# Side-chain changes in a minibinder against 8-oxo-dGTP diphosphatase

The target was an 8-oxo-dGTP diphosphatase sequence from Cyclobacteriaceae: MCNTLQVVCAIIVQNNRVLCAQRAENMSLPLKWEFPGGKIEPGESPENCLKREIKEELNLFIEVGKRLKSNVHTYGEGRQIELIPFLARIKGGDLQVREHKQVIWKGFHDLKNLDWAEADIPIMRVFVKNHSQIE

The starting design was a minibinder of 68 residues: LELVQKFTKELQKNLAEIREGDSLLTREGSILFVRKGDNIYIRDAKGTRYVIERKDVTSPEPKVKEIQ

In silico complex, binder last:
Amino acid sequence: MCNTLQVVCAIIVQNNRVLCAQRAENMSLPLKWEFPGGKIEPGESPENCLKREIKEELNLFIEVGKRLKSNVHTYGEGRQIELIPFLARIKGGDLQVREHKQVIWKGFHDLKNLDWAEADIPIMRVFVKNHSQIE
Amino acid sequence: LELVQKFTKELQKNLAEIREGDSLLTREGSILFVRKGDNIYIRDAKGTRYVIERKDVTSPEPKVKEIQ
Repeated sequence: MCNTLQVVCAIIVQNNRVLCAQRAENMSLPLKWEFPGGKIEPGESPENCLKREIKEELNLFIEVGKRLKSNVHTYGEGRQIELIPFLARIKGGDLQVREHKQVIWKGFHDLKNLDWAEADIPIMRVFVKNHSQIE
Repeated sequence: LELVQKFTKELQKNLAEIREGDSLLTREGSILFVRKGDNIYIRDAKGTRYVIERKDVTSPEPKVKEIQ
């Protein structure tokens, strides 16, 4: 069945740190950590969705970069999401936490120490593998 | 002050694990925590500043000190 919901997220990198957001207590998956983002709306490109969601959630203007490999995650009731990550950079705005409980700028090697939502774990792990090597 | 103390206690694990230059920002109170050296510097929404030594963050009742 093709009931897969498409969700975009941003891996926002600055100063060798990644912006991670904690879901609020009153949300589904409460207190889990995620890359910020949201559901694509009808008629909206993935990139424009991400810009809109990040502005709404964090008051940031981002430049959306490379699309990375997505993760398809199945919840216990058979509902699927496709979580589609993009690298991103901040181009403006003043960081404000509007919807999440809090955010943290976390070093690449320490990302694994957060309590990630399950859909985000494979994306986080691939990111760390690709960016934690010392040249 | 009371909100800053509340979050310092709630976030003890996160604050103990952050590294030099890492920062954390809350939605409630817009409280910014930044690790610099042996200290965590804190700024609330009104711009009032506080500090706590990293070694004290893990105490059962961590206490921040307001600074100028």

The site lay along a target strand, Lys101 to Lys106, and the loop preceding it. The binder's first strand paired with it through backbone hydrogen bonds, from Ser23 to target Trp105 and from Leu25 to target Val103. At one end, binder Arg27 lay against the target loop. At the other, binder Arg19 and Asp22 formed salt bridges with target Asp110 and Arg17, respectively. From the binder's first helix, Glu10 reached target Lys101.

All structures and binding outcomes described here were computed, and none was measured. Each candidate was compared with its parent, the best design up to that point.

## R19K

Swapped into the parent, the R19K change did not appreciably alter predicted binding. Arg19, in a binder loop, had rested against target Asp110 and formed a salt bridge with it. Lysine gave up the packing but kept the bridge, suggesting that either positive side chain could serve. The starting design remained the parent.

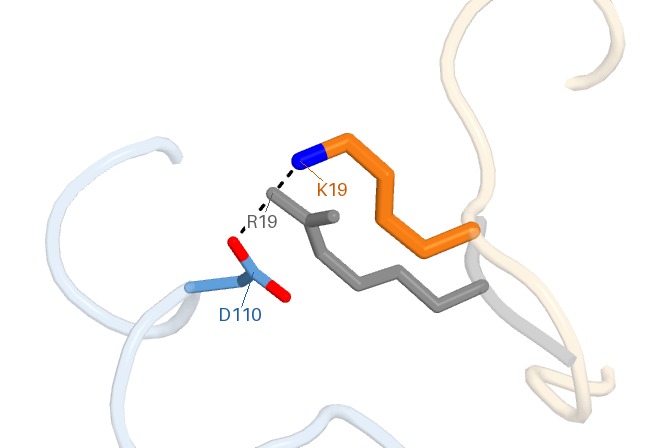
R19K beside target Asp110, with the old side chain in gray, the new one in orange and the target in blue. Only one of the repeated predictions is pictured each time, with dashes for its possible hydrogen bonds; the description keeps to bonds found in a majority of the models.

## R19P

Computed against the parent, R19P was strongly negative for binding. No reliable placement on the target emerged, and the change was dropped. Proline cannot form the salt bridge to target Asp110 that arginine and lysine shared. It also restricts the backbone, so it may have distorted the loop leading into the binder's pairing strand.

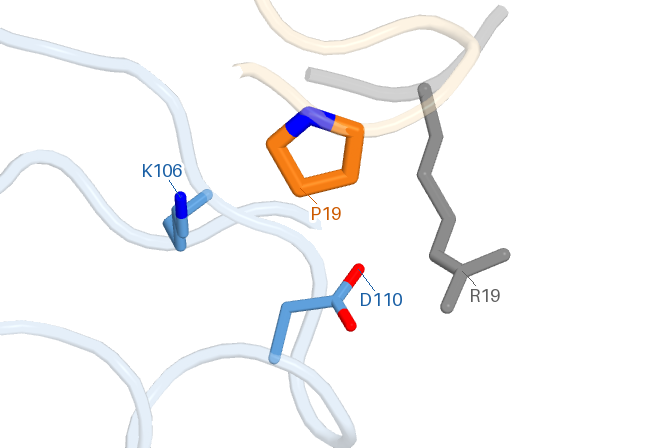
R19P with target Lys106 and Asp110.

## R27I

With R27I swapped in, the design ended up a far weaker predicted binder and was set aside. Arg27, in the loop after the binder's first strand, had lain along target Val97 to Lys101 and hydrogen-bonded to the backbone of Glu99 and His100. The variant's position on the target was uncertain. A short, branched hydrocarbon probably could not replace arginine's reach or its hydrogen-bond donors.

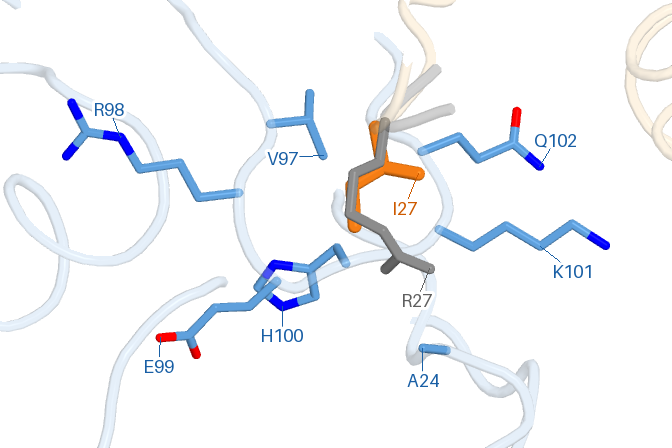
R27I with target Ala24 and the stretch from Val97 to Gln102.

## D22Q

Against the parent, the D22Q variant lost heavily on predicted affinity. Asp22, on the binder's first strand, had paired with target Arg17 while lying near the like-charged target Asp110. Neutral glutamine would remove both attraction and repulsion. No dependable complex was obtained, which suggested that the attraction mattered more, and aspartate was retained.

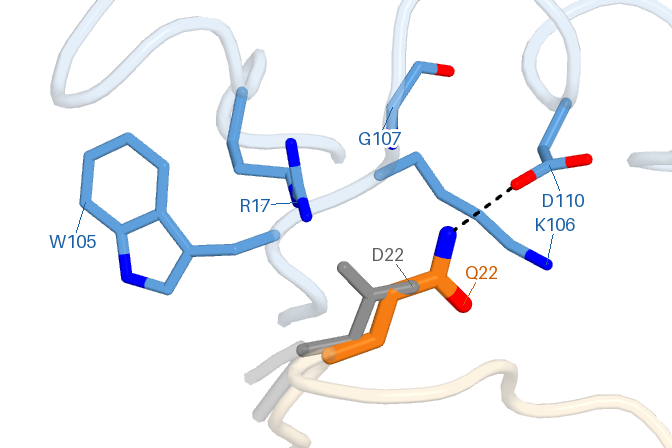
D22Q among target Arg17, Trp105, Lys106 and Asp110.

## L25W

Introduced into the parent, L25W severely impaired modelled binding and was not kept. Leu25, on the binder strand, had nestled against target Leu95 and Val97. Tryptophan preserved the backbone bond to target Val103 but packed against Leu95 and Val103, leaving Val97.

Elsewhere, target Lys101 lost its packing with binder Arg27, and its salt bridge with binder Glu10 gave way to simple packing. New contacts, from Glu10 to target Gln22 and from binder Asn14 to target Gln102, evidently did not compensate. The bulky ring may have shifted the binder on the site.

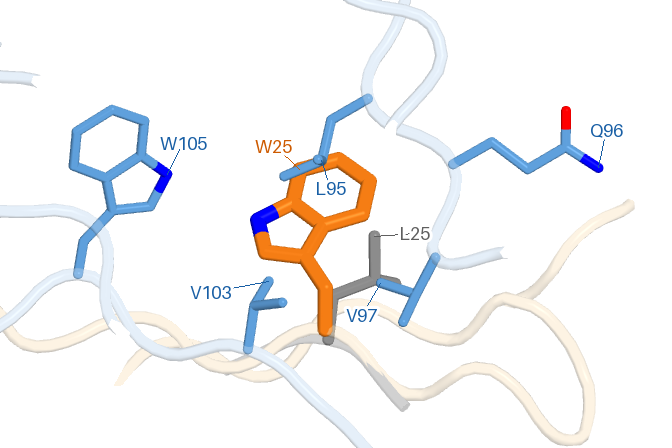
L25W with target Leu95, Val97, Val103 and Trp105.

## E10F/D22S

The computed outcome for E10F/D22S was strongly negative for binding, and the parent stood. The changes removed the charges behind the salt bridges from the binder helix to target Lys101 and from the binder strand to target Arg17. The candidate had no well-defined bound arrangement, and the loss could not be divided between its changes.

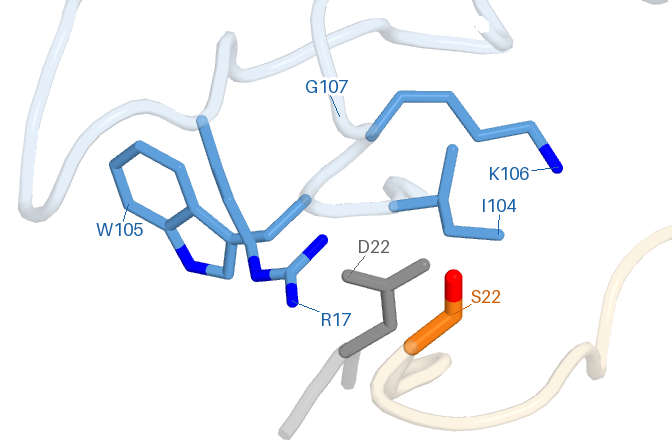
The D22S change with target Arg17 and Ile104 to Gly107.

## D22W

Swapping in D22W left a much weaker predicted binder, which was discarded. Tryptophan put a large, neutral ring where a small carboxylate had met target Arg17. Without a trustworthy model of the complex, crowding could not be assessed, but the missing charge offered an explanation shared with glutamine.

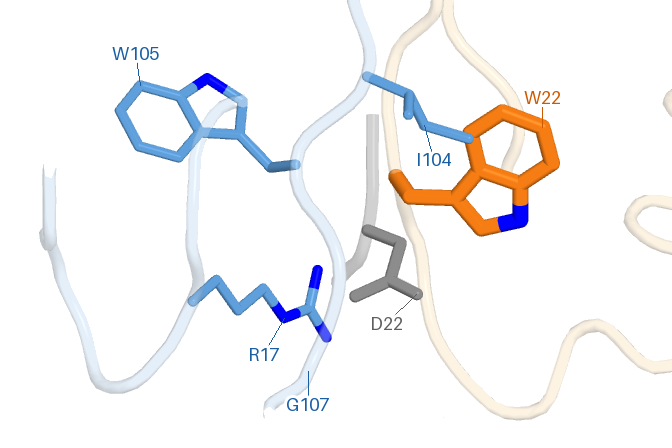
D22W near target Arg17, Ile104, Trp105 and Gly107.

## L25S

Against the parent, the L25S variant lost by a wide margin on expected affinity. It could not be placed with confidence, and leucine stayed. Serine is small and polar, and would presumably leave the nonpolar side chains of target Leu95 and Val97 poorly covered. Together with tryptophan, it suggested that this patch needed a hydrophobic partner of moderate size.

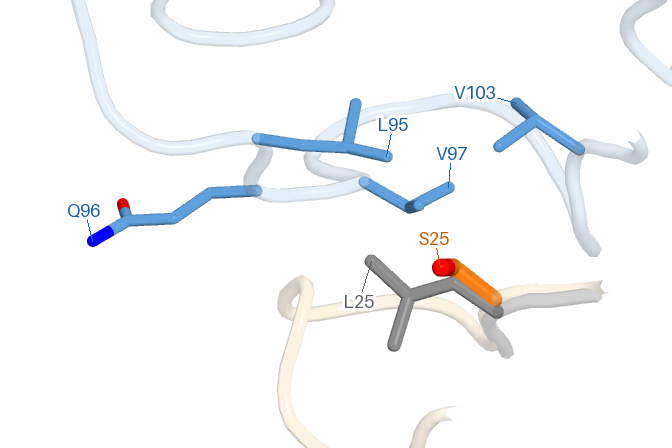
L25S with target Leu95, Gln96, Val97 and Val103.

## D22T

Placed in the parent, the D22T change greatly impaired predicted binding and was rejected. Threonine generally suits a strand, but it cannot form a salt bridge with target Arg17, and no convincing complex resulted. Neutral residues of quite different shapes had now fared alike at binder position 22, pointing to charge as the likely requirement.

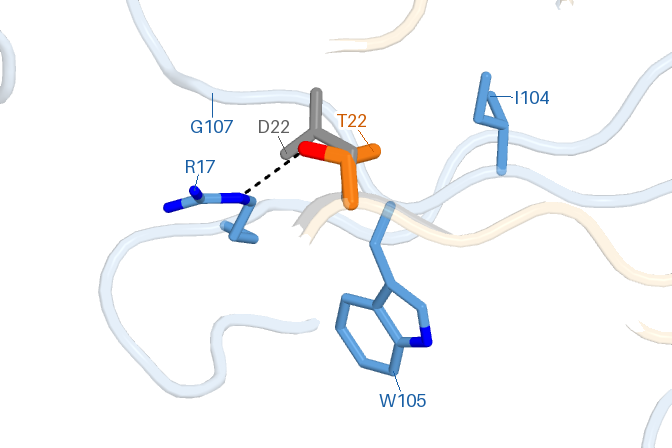
D22T near target Arg17, Ile104, Trp105 and Gly107.

## I18L

Computed against the parent, I18L was positive for binding. In the binder loop before the pairing strand, Ile18 had only grazed target Ile104, and leucine made similarly slight contact with target Lys106. The neighboring binder residue, Glu17, gained a backbone hydrogen bond to Lys106. Moving the side-chain branch away from the backbone may have let the loop settle more favorably. This candidate became the parent.

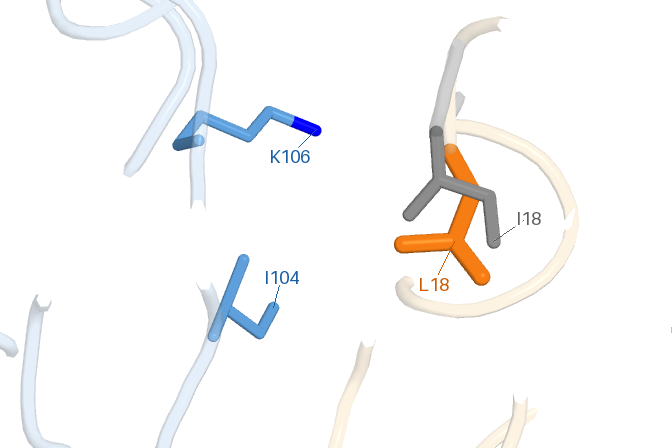
I18L with target Ile104 and Lys106.

## D22M/T26F

With D22M/T26F swapped in, the design ended up far weaker in predicted binding, and neither change was kept. In the new parent's strand, Asp22 had formed salt bridges with target Arg17 and Lys106, while Thr26 had brushed target Val97, Lys101 and Gln102. The variant's binding geometry was unresolved. Losing the carboxylate was a plausible cause, although phenylalanine might have added its own penalty.

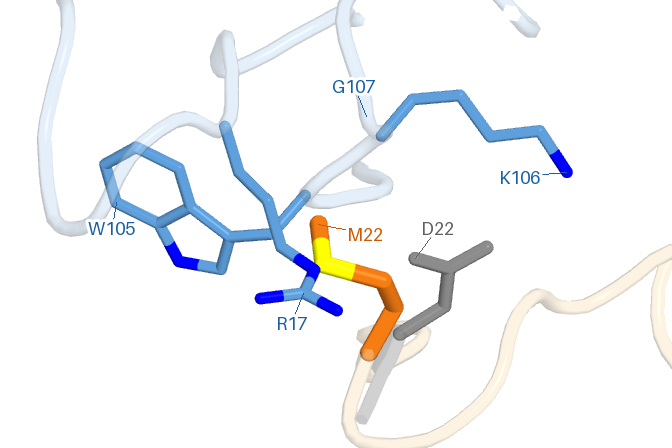
The D22M change, with the variant laid onto the earlier design's pose, near target Arg17, Trp105, Lys106 and Gly107.

## T26I

Against the parent, the T26I variant roughly tied on predicted affinity. Isoleucine packed against target Gln102, which threonine had hardly reached. However, the hydrogen bonds from binder Asn14 to target Gln102 and from binder Glu17 to target Lys106 disappeared, as did the packing of binder Arg27 against target Glu99. Gains and losses appeared to cancel, and the parent was unchanged.

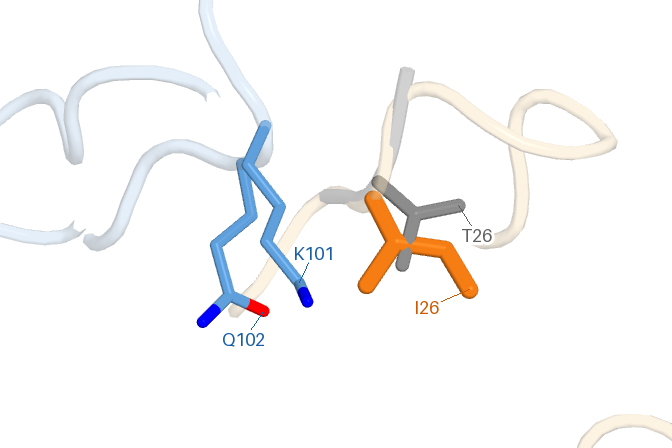
T26I beside target Lys101 and Gln102.

## T26L

Swapped into the parent, T26L impaired modelled binding, so threonine stayed. Leucine only skimmed target Lys101 and Gln102, and binder Asn14 again lost its hydrogen bond to Gln102. Binder Glu10 gained a hydrogen bond to target Gln22 and no longer lay close to target Glu25, but this was not enough. Leucine seemed to incur part of isoleucine's cost without supplying its packing.

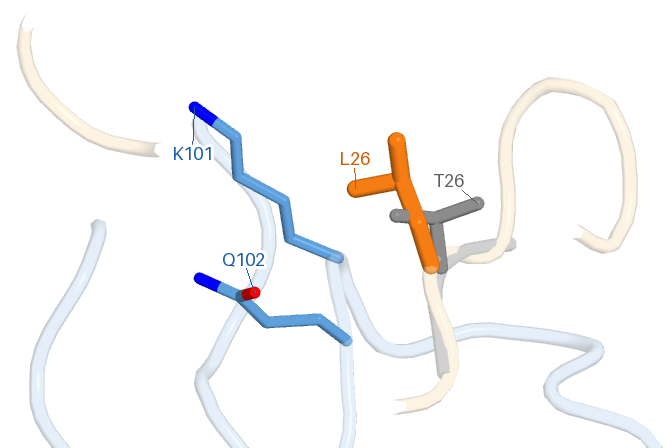
T26L beside target Lys101 and Gln102.

## R54A

Compared with the parent, R54A gave a positive computed outcome for binding. Neither arginine nor alanine at this binder loop position made persistent contact with the target. The only difference at the interface was that binder Arg19 stopped packing against target Asp110, so the contacts did not explain the gain. R54A was carried forward alongside I18L.

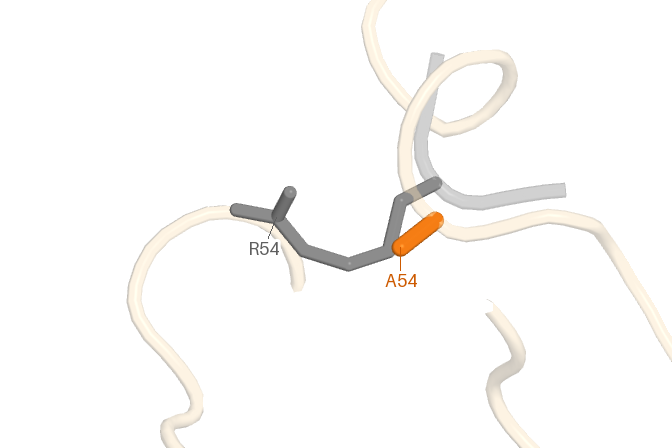
R54A, with no target residue close enough to be drawn.

## L25G

Swapping in L25G produced a far weaker predicted binder, with no credible docked structure, and the change was dropped. Glycine removed the side chain that had covered target Leu95 and Val97. Its flexibility may also have loosened the binder strand where it paired with target Val103.

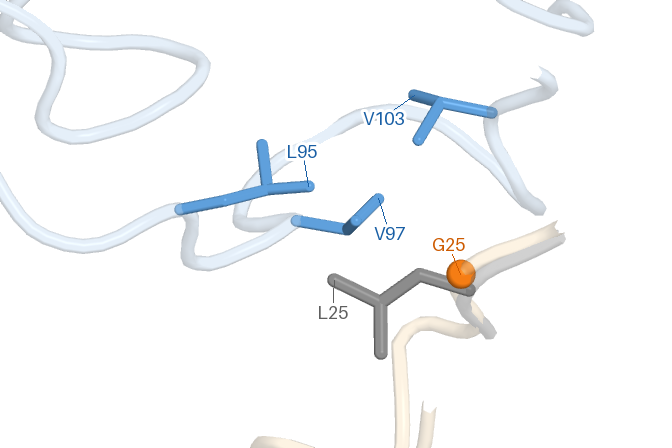
L25G with target Leu95, Val97 and Val103.

## N14Y/S23Y

Against the parent, the N14Y/S23Y variant lost on predicted affinity and was not adopted. On the binder helix, Asn14 had hydrogen-bonded to target Gln102. Tyr14 instead bonded to target Trp33 and packed against Trp33, Ile104 and Leu114. On the binder strand, Tyr23 kept the backbone bond to target Trp105 and added packing there.

Binder Glu10 also gained contacts with target Gln22 and Lys101, while binder Leu11 lost its packing against Gln102. The added contacts therefore did not amount to a better design. Withdrawal from Gln102 may have been costly, but neither tyrosine was tested alone.

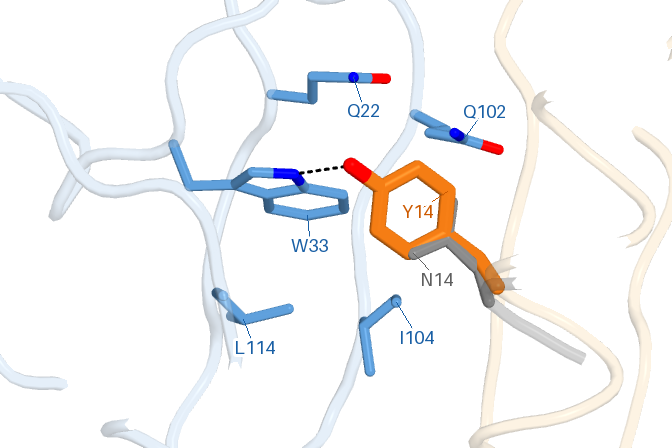
The N14Y change among target Gln22, Trp33, Gln102, Ile104 and Leu114.

## L24V/L25N

Introduced together, L24V/L25N sharply impaired predicted binding, and the parent was retained. Binder Val24 still packed against target Gln102 and Ile104. Binder Asn25 kept the backbone bond to target Val103 and contact with Leu95, but lost Val97. Binder Leu11 and Glu17 also lost their respective contacts with target Gln102 and Lys106. A polar amide on the hydrophobic patch was the likelier cause, although valine's effect was not isolated.

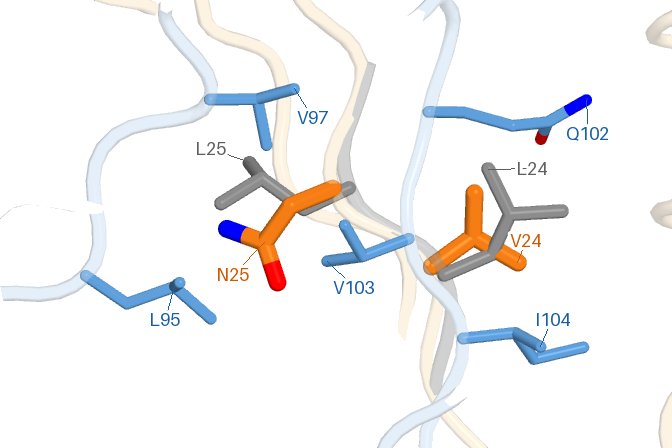
L24V/L25N with target Leu95, Val97, Gln102, Val103 and Ile104.

## L11N/N14L

Computed against the parent, L11N/N14L was positive for binding. These positions, about a turn apart on the binder helix, exchanged roles. Leu11 had packed against target Gln102 while Asn14 hydrogen-bonded to it. Now Asn11 supplied the hydrogen bond, and Leu14 lay against target Trp33 and Ile104.

Unlike N14Y/S23Y, this pair reached the nonpolar surface while keeping a polar partner for Gln102, which may explain the different outcome. Neither change could be credited alone, and both were kept.

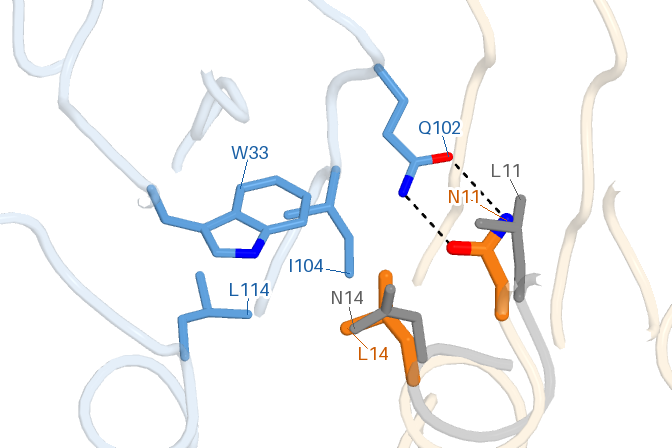
L11N/N14L with target Trp33, Gln102, Ile104 and Leu114.

## The design carrying L11N/N14L/I18L/R54A

The best design overall had this sequence: LELVQKFTKENQKLLAELREGDSLLTREGSILFVRKGDNIYIRDAKGTRYVIEAKDVTSPEPKVKEIQ

It ranked far above the starting design in predicted binding, and its interface was modelled with confidence. The original strand pairing persisted, with binder Leu14 and Leu18 now both resting against target Ile104.

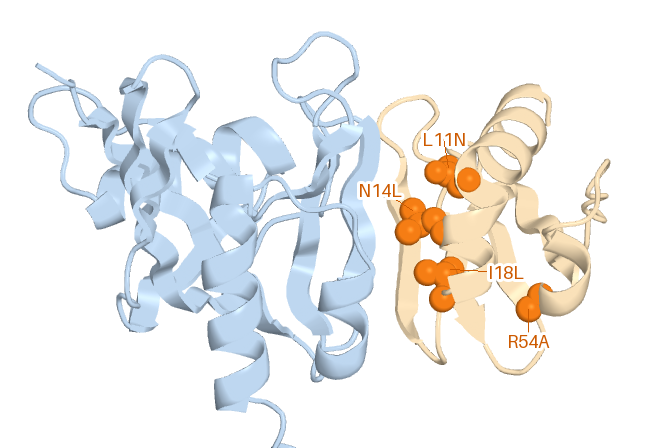
The whole final complex, with the target in pale blue, the binder in pale orange and the side chains that differ from the start as orange spheres.

## What the target wants from a binder

The predictions favored a binder strand paired with target Val103 and Trp105 and supported by well-matched side chains. These were a negatively charged Asp22 facing target Arg17, a medium-sized hydrophobic Leu25 over target Leu95 and Val97, and a long, hydrogen-bonding Arg27 along the target loop. On the binder helix, they favored Asn11 for target Gln102 in combination with Leu14 for target Trp33 and Ile104. Binder Glu10 retained its salt bridge to target Lys101, though its value was never tested separately.

Elsewhere in the binder, leucine was preferred to isoleucine at position 18, and alanine to arginine at position 54, the latter for no evident reason. Lysine was tolerated at position 19 and isoleucine at position 26. The predictions argued against neutral residues at position 22, against tiny, polar or very bulky ones at position 25, and against Pro19, Leu26, Ile27 and the pair of tyrosines at positions 14 and 23.